Researcher: The target is an integral membrane protein, or possibly one domain of it, with this sequence: MNSKFFAVLGWVATATAMAMYVSYIPQISNNLSGMKGNWLQPLVAAINCVLWVTYGLMKKPKRDWPIAFANSPGIFFGLVAFITAL

The starting design is a 71-residue minibinder: SEPSEEELDAAELPENQEQDSLLEGAISGLKVLVEVAREHGDGILALDAQQKLNEAQQQQSQARERIRRAQ

Computed backbone of the complex, before any changes:
Amino acid sequence: MNSKFFAVLGWVATATAMAMYVSYIPQISNNLSGMKGNWLQPLVAAINCVLWVTYGLMKKPKRDWPIAFANSPGIFFGLVAFITAL
Amino acid sequence: SEPSEEELDAAELPENQEQDSLLEGAISGLKVLVEVAREHGDGILALDAQQKLNEAQQQQSQARERIRRAQ
């Protein structure tokens, strides 16, 4: 197995996940300006992220840190997008 | 004195366009991640990536609807 391939894949995966979470910033801004978006989508996303973080942190015999890190920011951004959409 | 829905849509058009652009990049990357995770037999990563892909596509669809209304 090519270890450079997995290192590059890990960084690409991290960058794409970060881009997705950063995309919530314009959505939150729209909600705050009165242009309210869908409240259900970010709520479900936040719940899903909590479940994945819980899964990653509780996995035995070894924690799955990658899945926990990939989902941790989504809790914050999802909840803020949900609250501002109300 | 409250702005109309049309005025709000027009005022937020640059932000909605920015969201669409960010999501386009994220969607492209997530599609690759799903494929590679499945190819290497990592079902948990593939499932997580697929769920993120679905969410990003929903966000993009909503952003594109807001852009359409402003045009």
């Amino acid at each position: 197995m090519n270890s450079k391939f997995f290192a590059v894949l890990g960084w690409v995966a991290t960058a794409t996940a970060m881009a997705m979470y950063v995309s919530y910033i314009p959505q939150i801004s729209n909600n705050l300006s009165g242009m309210k978006g869908n409240w259900l989508q970010p709520l479900v996303a936040a719940i899903n992220c909590v479940l994945w973080v819980t899964y990653g942190l509780m996995k035995k015999p070894k924690r799955d840190w990658p899945i926990a890190f990939a989902n941790s920011p989504g809790i914050f951004f999802g909840l803020v997008a949900f609250i501002t959409a109300l | 004195s409250e702005p109309s829905e049309e005025e709000l849509d027009a005022a937020e058009l640059p932000e909605n366009q920015e969201q669409d652009s960010l999501l386009e990049g994220a969607i492209s990357g997530l599609k690759v991640l799903v494929e590679v995770a499945r190819e290497h037999g990592d079902g948990i990563l593939a499932l997580d990536a697929q769920q993120k892909l679905n969410e990003a596509q929903q966000q993009q669809s909503q952003a594109r609807e807001r852009i359409r209304r402003a045009q």

How does it sit on the target?

Modeller: The binder has two helices, but the prediction cannot place it reliably on the target. Every structure and outcome here is computed, and none comes from a binding measurement.

Researcher: What does L30A, in the binder's first helix, do?

Modeller: It makes a poorer predicted binder than the start. Alanine removes most of leucine's hydrophobic side chain, but neither design docks reliably, so the loss cannot be traced to a contact.

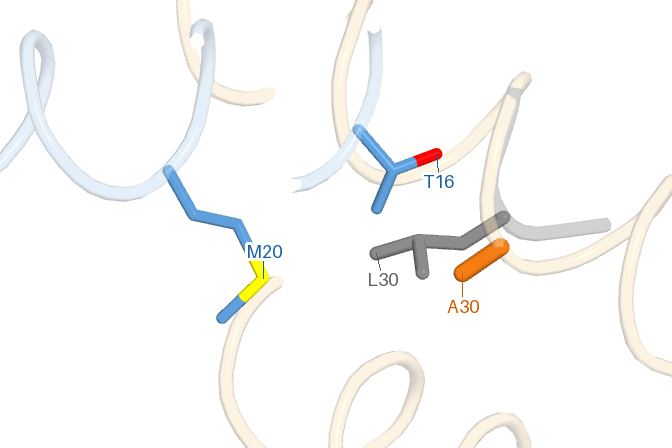
L30A near target T16 and M20, with the old side chain in gray, the new one in orange and target residues in blue. In every panel, a dashed line is a polar contact in that particular model; the discussion ignores those that don't recur across predictions.

Researcher: And N16Q, earlier in that helix?

Modeller: Predicted binding is about the same as for the start. Glutamine keeps the neutral amide and extends it by a methylene group, and the binder's placement stays uncertain.

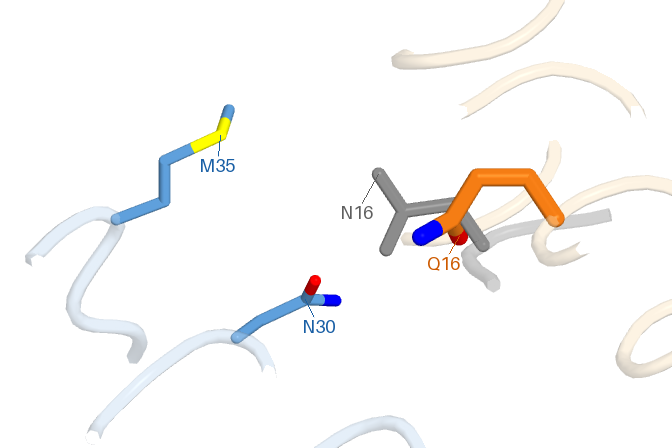
N16Q beside target N30 and M35.

Researcher: How does D48P, in the second helix, fare?

Modeller: This mutant is a poorer predicted binder, so the start remains the incumbent. There is no dependable pose before or after. Proline lacks the backbone NH that a helix uses for hydrogen bonding, so it may distort this one.

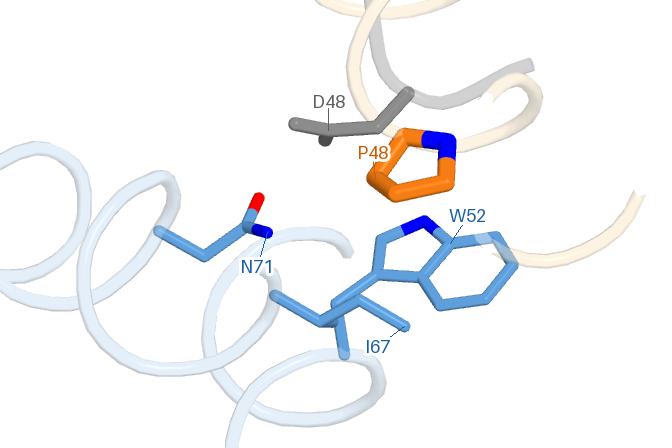
D48P with target W52, I67 and N71.

Researcher: Back in the first helix, what about E15N?

Modeller: E15N is a better predicted binder and becomes the incumbent. The binder now takes a defined position, with its N15 resting against target P26 and hydrogen bonding to target S29 and N30. Asparagine is shorter than glutamate, uncharged, and able both to donate and to accept hydrogen bonds, which plausibly suits this polar patch.

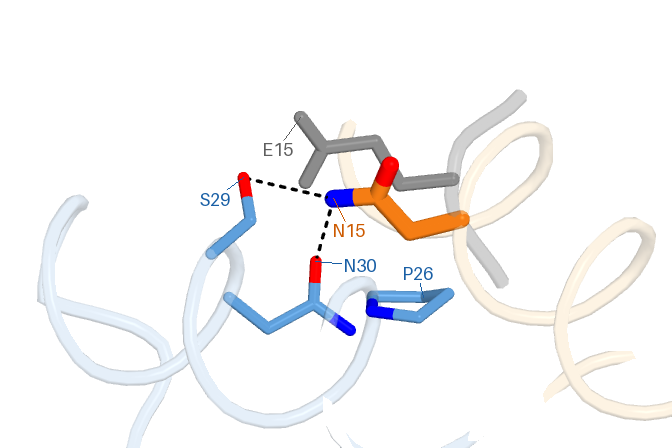
E15N with target P26, S29 and N30.

Researcher: With N15 in place, what does G29L do in the same helix?

Modeller: It leaves predicted binding essentially level and is not kept. Glycine only grazes target T16, whereas leucine lies against target A15 and T16, and binder L22 picks up target P26. The added packing brings no clear benefit.

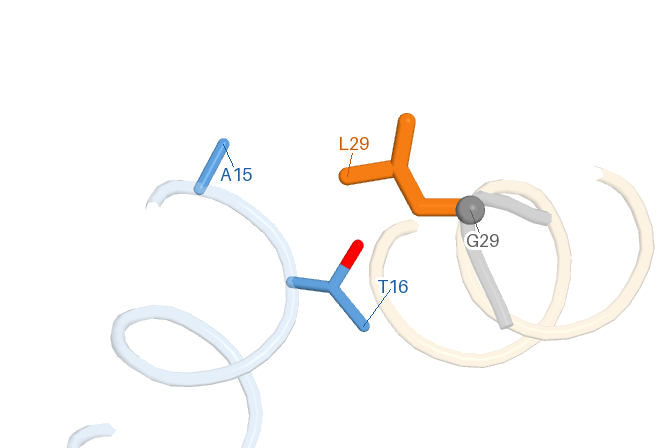
G29L beside target A15 and T16.

Researcher: What happens with E55Q in the second helix?

Modeller: The mutant is neither a better nor a poorer predicted binder, and E55 stays. Glutamate packs against target M20 and A45 and hydrogen bonds to target Y24. Glutamine keeps only the A45 contact, but binder Q59 gains a hydrogen bond to target S23, which may offset the losses.

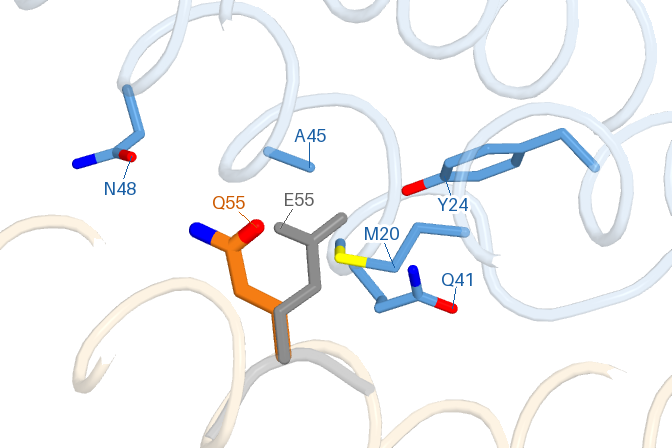
E55Q among target M20, Y24, Q41, A45 and N48.

Researcher: And E12Y, early in the first helix?

Modeller: As a predicted binder it ties with the incumbent, which stays. Glutamate lies against target N30 and M35, while tyrosine touches M35 and both packs against and hydrogen bonds to target S33. Elsewhere, binder L8, N15 and E55 lose their packing with target M35, P26 and A45 respectively, so the ring seems to trade some contacts for others.

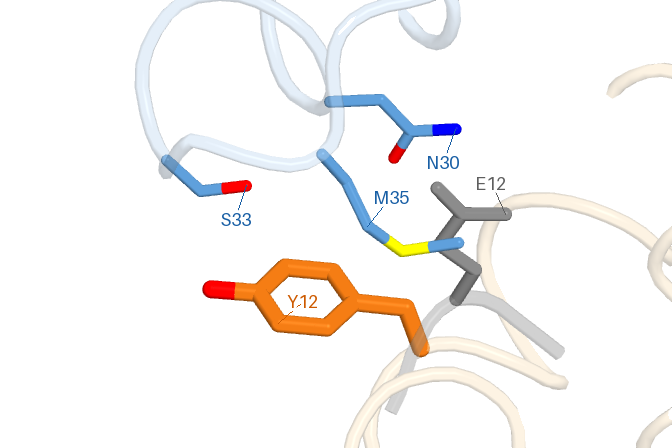
E12Y with target N30, S33 and M35.

Researcher: What about V36I, toward the other end of that helix?

Modeller: Predicted binding hardly moves, so valine is retained. Valine touches target L9, and the larger isoleucine reaches target F5 as well. Either branched hydrophobic side chain appears adequate for this nonpolar patch.

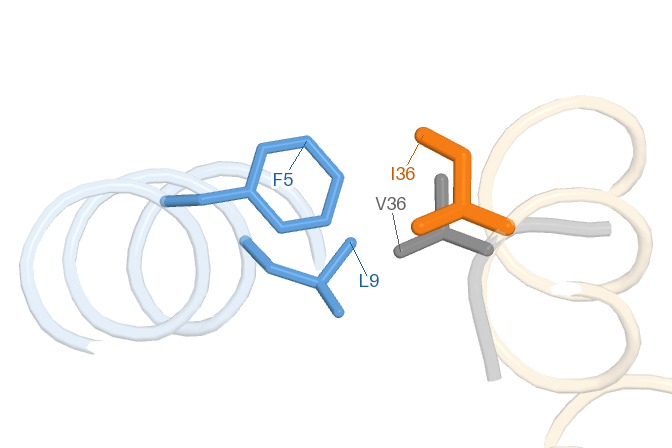
V36I beside target F5 and L9.

Researcher: What does K52I do in the second helix?

Modeller: It gives a far poorer predicted binder. Lysine lies against target M20 and hydrogen bonds to target N71, and with isoleucine the binder no longer has a reliable placement. Isoleucine offers hydrophobic surface, but lacks both lysine's reach and its polar tip.

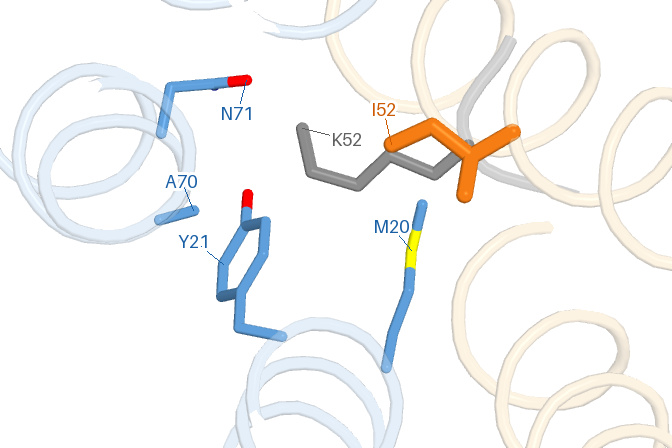
K52I laid onto the earlier design's pose, with target M20, Y21, A70 and N71.

Researcher: And K52W at the same position?

Modeller: This too is a far poorer predicted binder than the incumbent. The pose in which lysine meets target M20 and N71 gives way to an uncertain one. Tryptophan can donate a hydrogen bond, but its broad, rigid ring probably cannot follow the path of a slender, flexible chain.

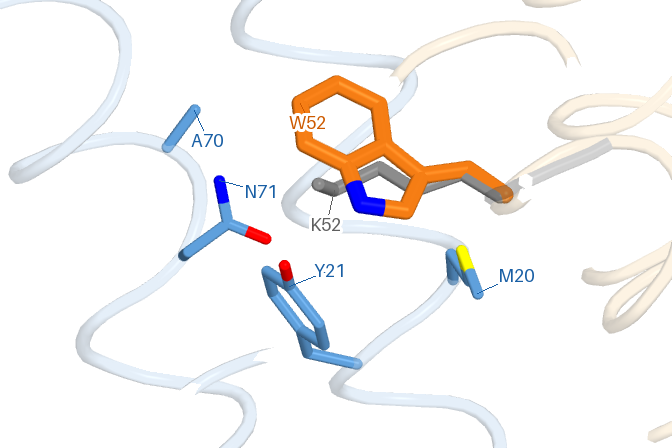
K52W laid onto the earlier design's pose, with target M20, Y21, A70 and N71.

Researcher: How about K52N?

Modeller: It is a poorer predicted binder, though the drop is smaller than with isoleucine or tryptophan. The docking again becomes uncertain. Asparagine is polar but short and neutral, so together these mutants suggest that spanning target M20 and N71 takes length, flexibility and a donor tip, perhaps a charged one. The incumbent keeps K52.

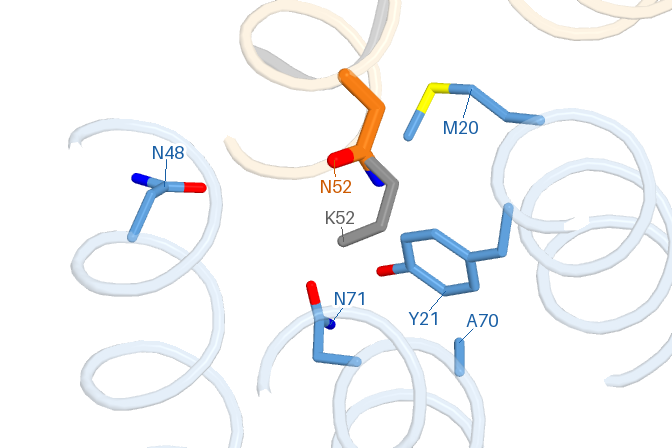
K52N with target M20, Y21, N48, A70 and N71.

Researcher: Farther along the second helix, what comes of Q59M?

Modeller: A better predicted binder results, and the incumbent now carries E15N and Q59M. Both side chains pack against target Y24 and Q41. Methionine gives up glutamine's hydrogen bond to target Q27, and binder L8 loses touch with target M35. The contacts alone do not explain the gain, though a flexible nonpolar chain may suit the ring of Y24 better than an amide does.

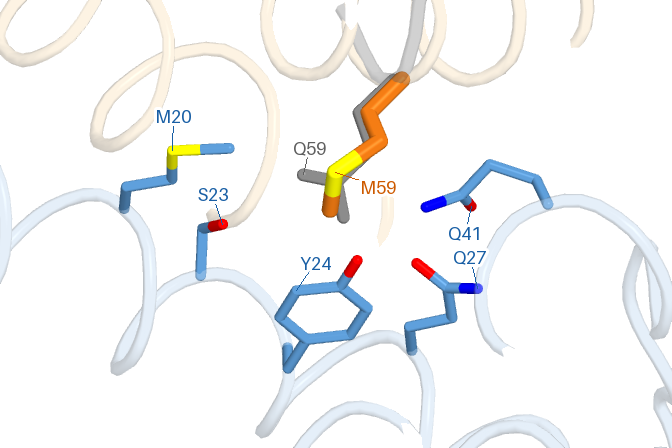
Q59M among target M20, S23, Y24, Q27 and Q41.

Researcher: What does N16D do in the first helix?

Modeller: That mutant is a poorer predicted binder and is dropped. Asparagine only brushes target N30, while aspartate hydrogen bonds to it, so the contact would suggest the opposite result. Since neutral glutamine makes no difference in the starting design, the cost may lie in bringing a negative charge to this spot.

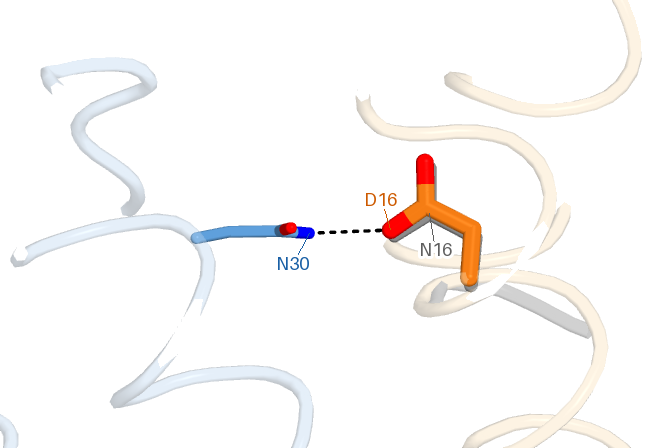
N16D beside target N30.

Researcher: And E12A, a turn earlier?

Modeller: E12A is a far better predicted binder, and the change joins E15N and Q59M in the incumbent. Glutamate packs against target N30 and M35, whereas alanine touches only M35. Losing the charge is unlikely to be the whole reason, because tyrosine also removes it and gains nothing. A small, helix-favoring side chain may let this end of the binder settle more comfortably.

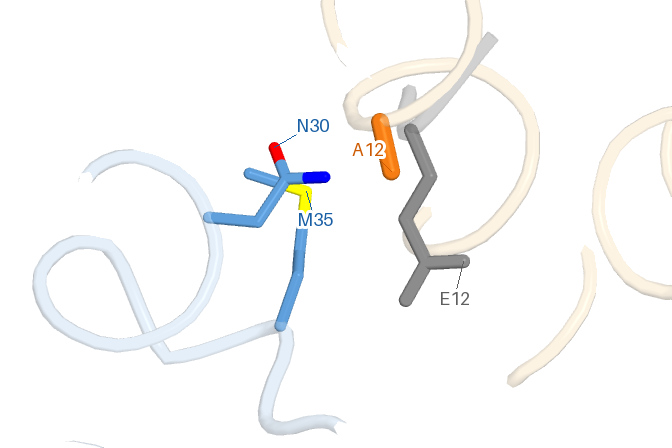
E12A with target N30 and M35.

Researcher: How does L30F, in the same helix, compare with that incumbent?

Modeller: The two are comparable predicted binders, so leucine stays. Leucine rests on target T16, and phenylalanine extends to target M20 too, while binder K52 gains a hydrogen bond to target N48. Given the setback with alanine in the starting design, this position may need some hydrophobic bulk, with leucine already supplying enough.

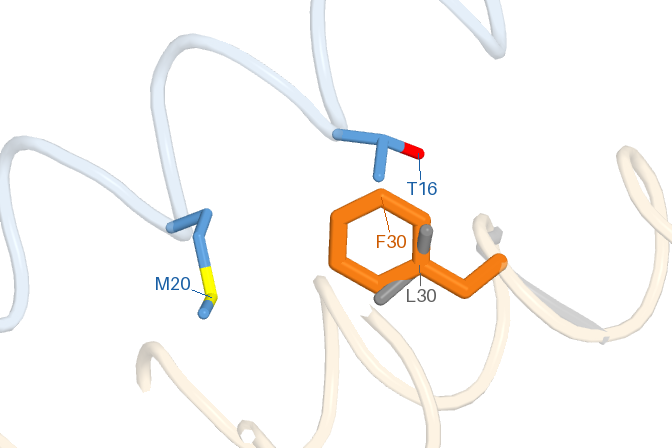
L30F beside target T16 and M20.

Researcher: What about D9E, near the beginning of the first helix?

Modeller: It makes no appreciable difference to predicted binding and is not carried forward. Aspartate has no consistent contact with the target. The longer glutamate reaches target M35, but binder A11 loses its contact with that residue, which looks like an even exchange.

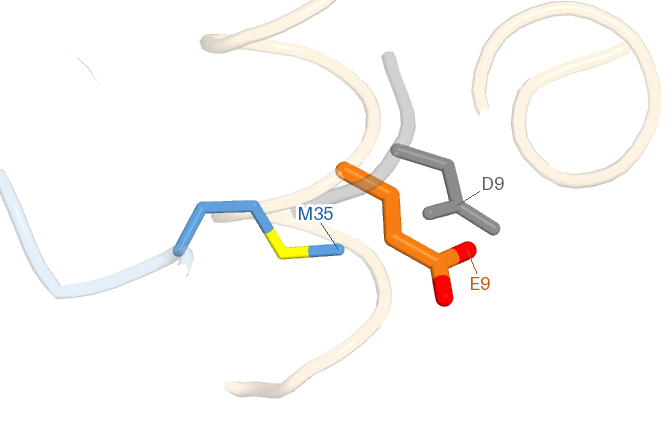
D9E beside target M35.

Researcher: And Q58I in the second helix?

Modeller: The mutant is much the same as a predicted binder, and the incumbent stands. Glutamine packs against target Q41, which isoleucine only skims. That contact seems to matter little, or isoleucine compensates in a way the contacts do not show.

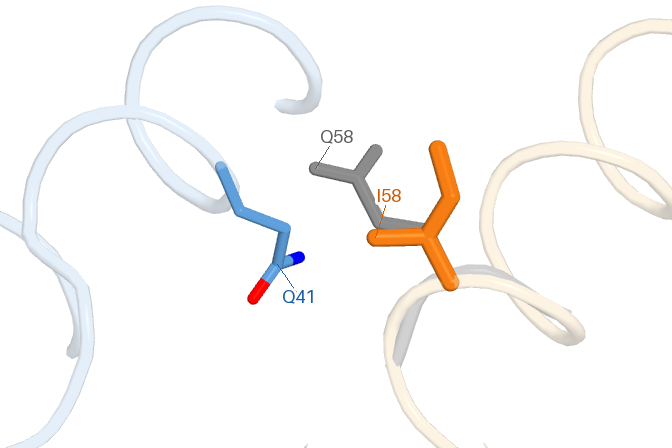
Q58I beside target Q41.

Researcher: Which design comes out best overall?

Modeller: The one carrying E12A, E15N and Q59M: SEPSEEELDAAALPNNQEQDSLLEGAISGLKVLVEVAREHGDGILALDAQQKLNEAQQMQSQARERIRRAQ

It is a far better predicted binder than the start, and its interface is modelled with confidence. The first helix runs from target M35, past N30, P26, S23 and T16, to L9 and F5. The second lies across target M20 and Y24 and the stretch from Q41 to Y55, and also reaches I67 and N71.

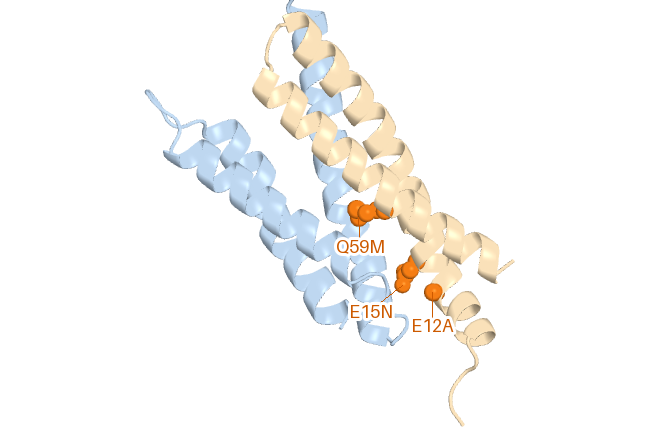
The whole final complex, with the target in pale blue, the binder in pale orange and the side chains that differ from the start as orange spheres.

Researcher: So what does this target want from a binder?

Modeller: Near target P26 through M35, the predictions favor compact, neutral side chains. That means alanine at binder position 12 against target M35, asparagine at 15 to hydrogen bond with target S29 and N30, and a neutral amide at 16. Farther along, binder Q19 hydrogen bonds to target Q27 and the backbone of S23, though no mutant tests it. The helix then presents hydrophobic residues, with leucine or phenylalanine serving at 30 against target T16, and valine or isoleucine at 36 by target F5 and L9.

On the second helix, the predictions favor lysine at 52, reaching target N71, and methionine at 59 against target Y24 and Q41. Binder I44, L47, D48 and Q51 gather around target W52, combining packing with hydrogen bonds. Positions 55 and 58 tolerate glutamine and isoleucine respectively.

The predictions argue against acidic residues at binder positions 12, 15 and 16, alanine at 30, proline at 48, and short or bulky hydrophobic replacements for K52. They also give little reason to add contacts for their own sake, since several larger side chains touch more of the target without improving predicted binding.